# Editing a nanobody against the DNA polymerase III delta subunit

A tyrosine on a β-strand stands out in this site, whose helical parts are rich in aspartate and glutamate. The target is the delta subunit of DNA polymerase III from an uncultured bacterium, possibly just one domain of it.

Target sequence: MAKQETTCDDILKELRAKQYRPVYYLMGEESYYIDLISDYIVDNVLTDTEKEFNLTVVYGADVDIATVINAAKRYPMMSERQVVVVKEAQAIRNMEELSYYLQKPLNSTILVLCHKHGVLDRRKKLAAEIEKVGVLFESRR

Starting nanobody: QVQLVESGGGLVQAEGSLRLSCLVSGDISRYALVGWYRQAPGKQREFVARILSSGSTKYADSVRGRFTISKDNSKKTLYLQMGSLQPEDTAVYYCRLLASGSYWGQGTQVTVSS

Co-folded model of the target and the binder:
Amino acid sequence: MAKQETTCDDILKELRAKQYRPVYYLMGEESYYIDLISDYIVDNVLTDTEKEFNLTVVYGADVDIATVINAAKRYPMMSERQVVVVKEAQAIRNMEELSYYLQKPLNSTILVLCHKHGVLDRRKKLAAEIEKVGVLFESRR
Amino acid sequence: QVQLVESGGGLVQAEGSLRLSCLVSGDISRYALVGWYRQAPGKQREFVARILSSGSTKYADSVRGRFTISKDNSKKTLYLQMGSLQPEDTAVYYCRLLASGSYWGQGTQVTVSS
Repeated sequence: MAKQETTCDDILKELRAKQYRPVYYLMGEESYYIDLISDYIVDNVLTDTEKEFNLTVVYGADVDIATVINAAKRYPMMSERQVVVVKEAQAIRNMEELSYYLQKPLNSTILVLCHKHGVLDRRKKLAAEIEKVGVLFESRR
Repeated sequence: QVQLVESGGGLVQAEGSLRLSCLVSGDISRYALVGWYRQAPGKQREFVARILSSGSTKYADSVRGRFTISKDNSKKTLYLQMGSLQPEDTAVYYCRLLASGSYWGQGTQVTVSS
């Protein structure tokens, strides 16, 4: 069955139109497009004032997925949205438990996972769950 | 706890140049956004320039073409090169590191005489 993959340009077009998904899983061997999309979200979704209390950036090696889920379930403070960015998401422990959050993601949260140097196993439920509610993007050379 | 030490401010004549430095006690590359803001007396703190982890830069319209932001990860230092300074550039300049919340420096005074 032919499947069209979401492109970086598709994602950036939606973001410029302020059409946000609750989850962006950005993966692959080419870090450039992962950084381009995540930097756009960091820079443009929140005003400078909103970023103070509504932007969270963590590294996967420093947290487990439960910590990320807890952050993602917070409501924004004096903002329509919060942004949670997980850098180096390939290092996070227990990533499959993200499935519990994906059952009912908080619509006021934009969760961005930057998985460098590899990809999720597309045969597993997690990849399909991400595509159902959000964006699964593979950055290729 | 990260510490920020700003330097390079001072009194300068109009059309002069200054370079501000912000020495960071930790690894700058861990921050999604690093930048400079300024606050003139009686005004709100305003954006000046920022550099993202990708190296992408952005400038306020009032400083575009005159100011250059850069960073040196090996020296753990964020820079703001300010050229063609005008009296309206007079302000306290702050560096900012953004991750989970923001870290702000104490500020360095820049005063541009006419």

All structures and binding effects here are computed, not measured. Numbering is sequential along each chain and follows no antibody scheme. Each mutant is made from and compared with the parent sequence, meaning the best design so far.

## S102K

S102K, in CDR3, scores far below the parent sequence. The serine hydrogen-bonds to target E52, whereas the lysine mutant has no reliable binding pose. Lysine complements the glutamate's charge, so its length may be the problem.

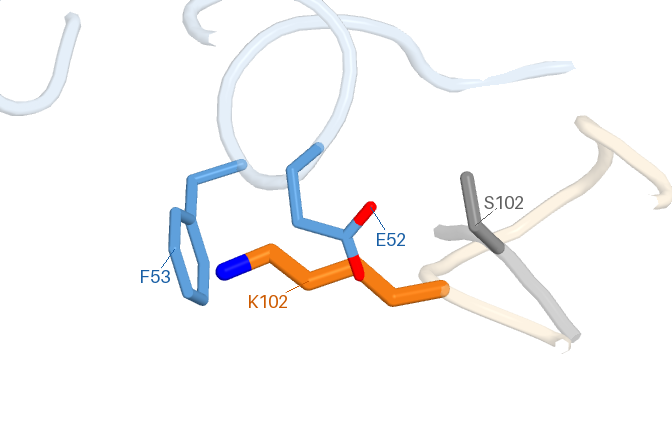
S102K laid onto the parent pose near target E52 and F53, with the old side chain gray, the new one orange and target residues blue. The close-ups each come from a single predicted structure, whose polar contacts are dashed; a bond that most other predictions lack is treated as absent in the text.

## R30G

With R30G in CDR1, predicted binding is much weaker. The arginine lies against target Y59, that strand tyrosine, and forms a salt bridge with target D62. Glycine has no side chain for either job, which may be why the nanobody can no longer be placed with confidence.

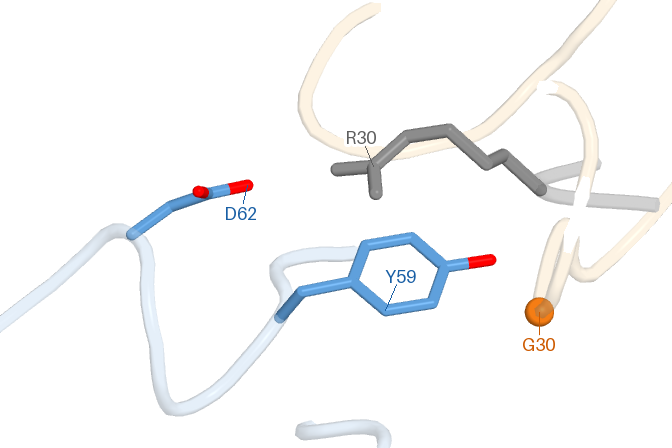
R30G beside target Y59 and D62.

## A99F

The CDR3 edit A99F greatly reduces predicted binding. Alanine makes a backbone-to-backbone hydrogen bond with target V57, and the mutant's placement is uncertain. A bulky ring plausibly keeps the two backbones from approaching each other.

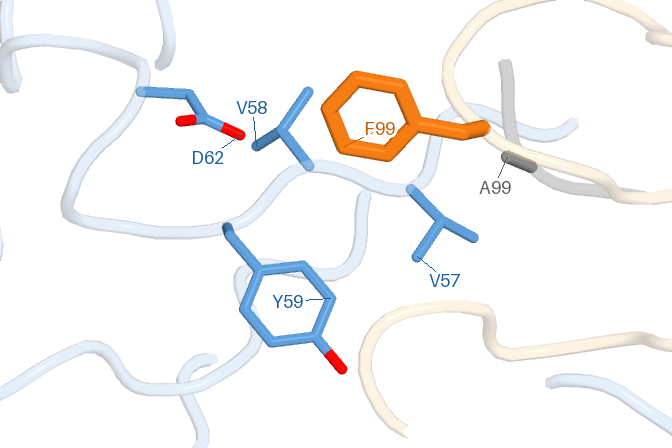
A99F with target V57, V58, Y59 and D62.

## V34L

V34L, in CDR1, improves predicted binding and is carried forward. Neither valine nor leucine touches the target consistently, so the contacts don't explain the gain. The larger side chain might support the loop from within the nanobody.

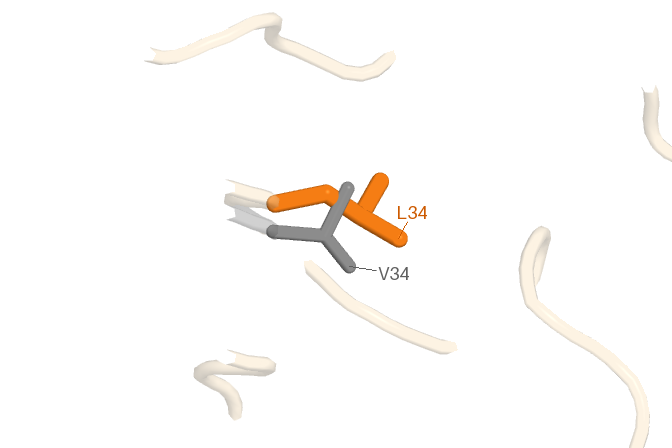
V34L, with no target residue close enough to draw.

## Y31W

Y31W scores below the parent sequence, which now includes L34. This CDR1 tyrosine only grazes target K87, and tryptophan brushes both K87 and Y59. Meanwhile, binder L52 loses its packing against target D43, S54 its backbone hydrogen bond to target D39, and S100 its hydrogen bond to the backbone of target V57. Accommodating the bigger ring seems to disturb the wider interface.

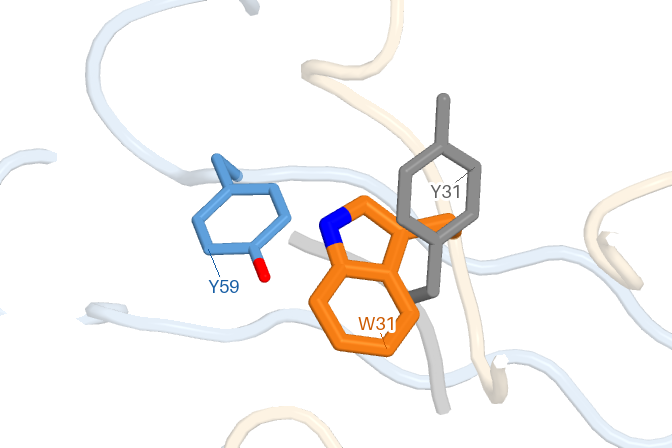
Y31W next to target Y59.

## R50L

For R50L in CDR2, predicted binding is far weaker. Arginine forms a salt bridge with target D43, while the leucine mutant yields no dependable pose. A shorter, hydrophobic side chain probably leaves that carboxylate without a partner.

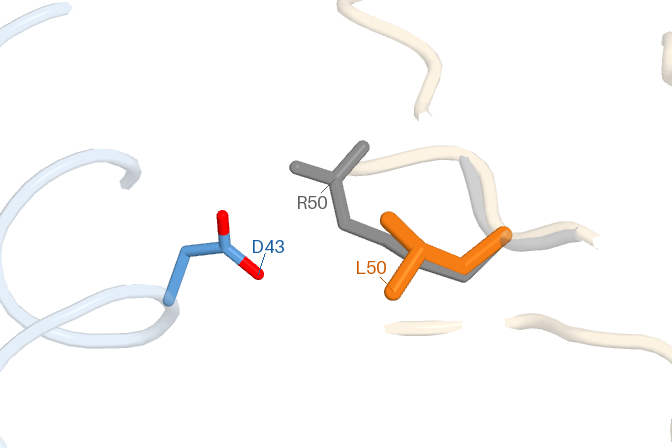
R50L overlaid on the parent pose beside target D43.

## L33E

The CDR1 mutant L33E scores far above the parent sequence and replaces it. Leucine hardly reaches target K51, but glutamate forms a salt bridge with it. There are costs: E33 sits near the like charge of target D43, binder Y37 and R96 lose a hydrogen bond and a salt bridge, respectively, with target D48, and S102 loses a backbone hydrogen bond to target E52. The new charge pair apparently outweighs them all.

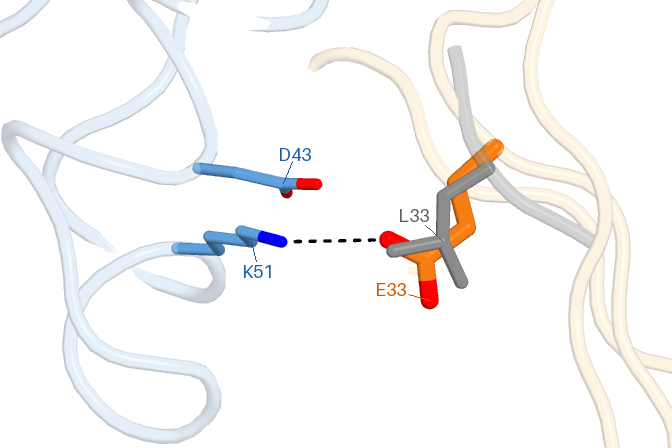
L33E with target D43 and K51.

## R30A

Made on the parent sequence carrying L33E+V34L, R30A sharply reduces predicted binding. Alanine still rests against target Y59, but the salt bridge to target D62 is gone. Touching the tyrosine appears insufficient by itself.

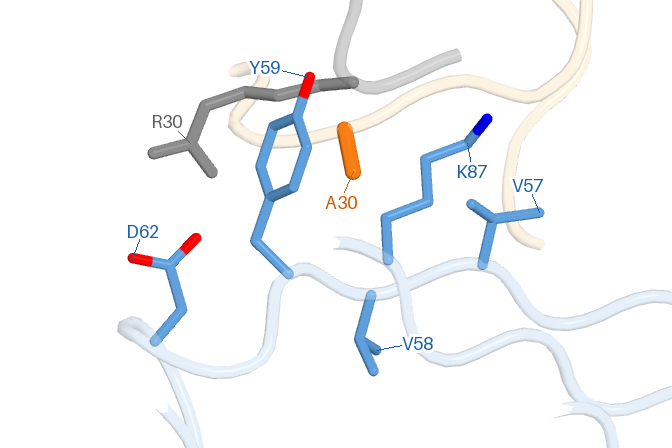
R30A among target V57, V58, Y59, D62 and K87.

## A99G

Predicted binding is much weaker with A99G. In the current parent sequence, alanine sits against target V57, whereas glycine only skims target L55, T56 and V57. Taken with A99F, this suggests a space suited to a methyl group, though glycine may also loosen CDR3.

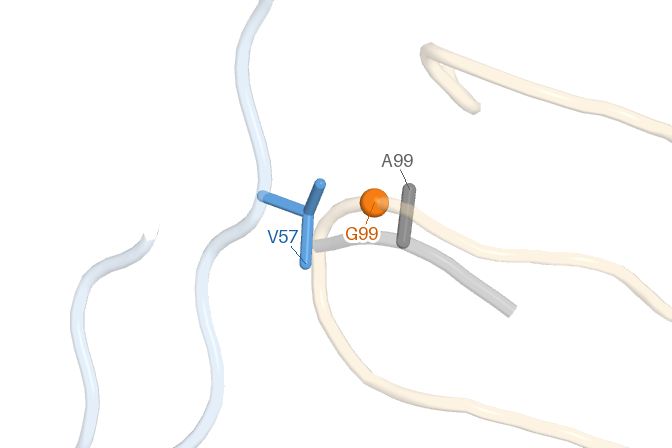
A99G beside target V57.

## L52E

L52E, in CDR2, scores far below the parent sequence. Leucine packs against target D39, and no trustworthy pose emerges for the mutant. Repulsion is the likely cause, since the edit would put a carboxylate near target D39 and D43.

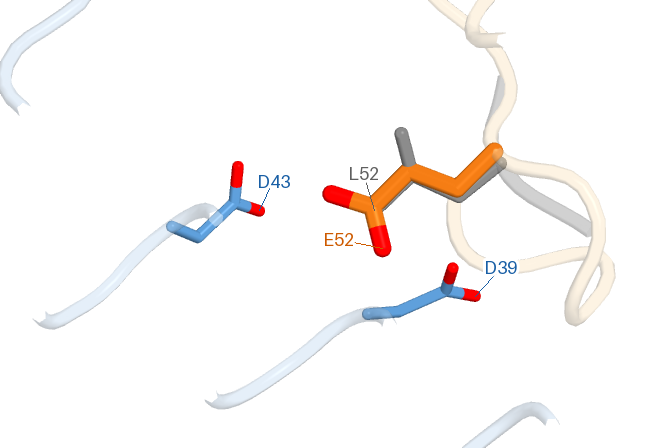
L52E laid onto the parent pose near target D39 and D43.

## E33K

Reversing the charge with E33K greatly weakens predicted binding. The glutamate's salt bridge to target K51 is lost, and the binding mode becomes uncertain. Lysine could in principle pair with target D43, but comparing leucine, glutamate and lysine suggests that K51 is the neighbor that matters.

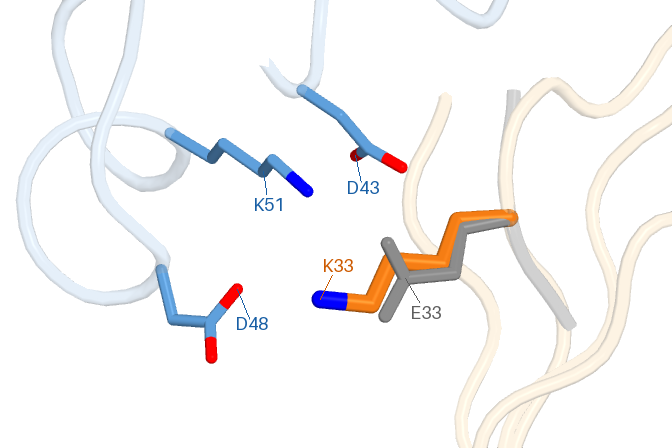
E33K overlaid on the parent pose with target D43, D48 and K51.

## S102N

S102N leaves predicted binding much reduced. Serine hydrogen-bonds to target E52, and although asparagine can also donate hydrogen bonds, the mutant has no convincing placement. Both replacements tried here are larger than serine, which points to tight space or strict bond geometry.

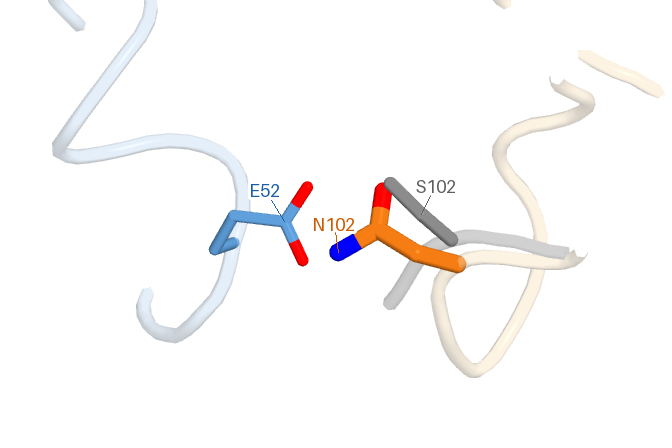
S102N laid onto the parent pose beside target E52.

## R30K

The R30K mutant scores below the parent sequence. Lysine keeps both the packing against target Y59 and the salt bridge with target D62, and binder S102 even regains its backbone hydrogen bond to target E52. The contacts therefore don't account for the drop. Arginine's flat guanidinium group may simply fit the ring and carboxylate better.

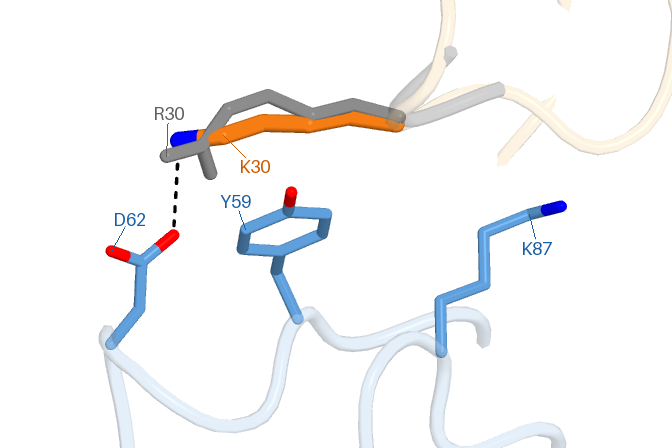
R30K with target Y59, D62 and K87.

## K58Y

With K58Y in CDR2, predicted binding is far weaker. Lysine forms a salt bridge with target D48, while tyrosine makes no lasting contact and the nanobody shifts on the target. That charge pair probably helps set the binder's orientation.

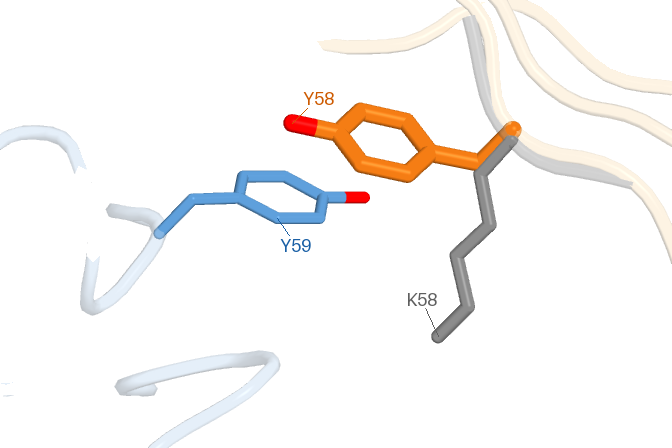
K58Y with target Y59, the parent binder laid onto the new pose.

## R30F

R30F scores far below the parent sequence. Phenylalanine lies against target Y59 but cannot replace arginine's salt bridge to target D62. All three uncharged replacements cost more than lysine does, which suggests that positive charge is the main requirement here.

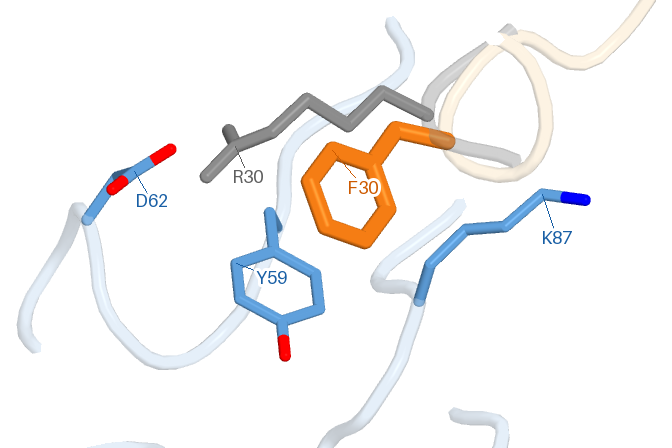
R30F beside target Y59, D62 and K87.

## What this target wants from a binder

The best design is L33E+V34L, which scores far above the starting nanobody and has a confidently predicted interface.

Final sequence: QVQLVESGGGLVQAEGSLRLSCLVSGDISRYAELGWYRQAPGKQREFVARILSSGSTKYADSVRGRFTISKDNSKKTLYLQMGSLQPEDTAVYYCRLLASGSYWGQGTQVTVSS

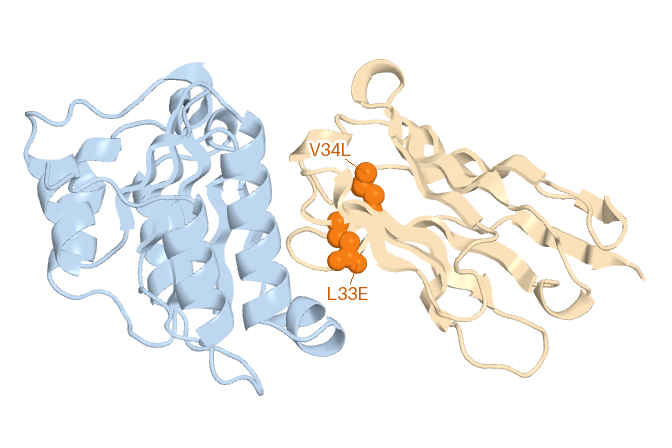
The final complex, with the target pale blue, the binder pale orange and the L33E+V34L side chains as orange spheres.

The predictions favor matching charges position by position. Binder R30, R50 and K58 pair with target D62, D43 and D48, respectively, and arginine is preferred over lysine at position 30, where it also meets target Y59. Although the site is mostly acidic, binder position 33 does best with glutamate, facing target K51.

They also favor small side chains at two CDR3 positions: A99 against target V57 and S102 bonded to target E52. Leucine is preferred over glutamate at binder position 52, and over valine at 34. Binder S53, S54, R96, L98 and S100 complete the modelled interface, but no mutant tests them.

The edits to avoid, according to these predictions, are those that remove the salt bridges at binder positions 30, 33, 50 or 58, put an acid at 52, add bulk at 31, 99 or 102, or trim A99 to glycine.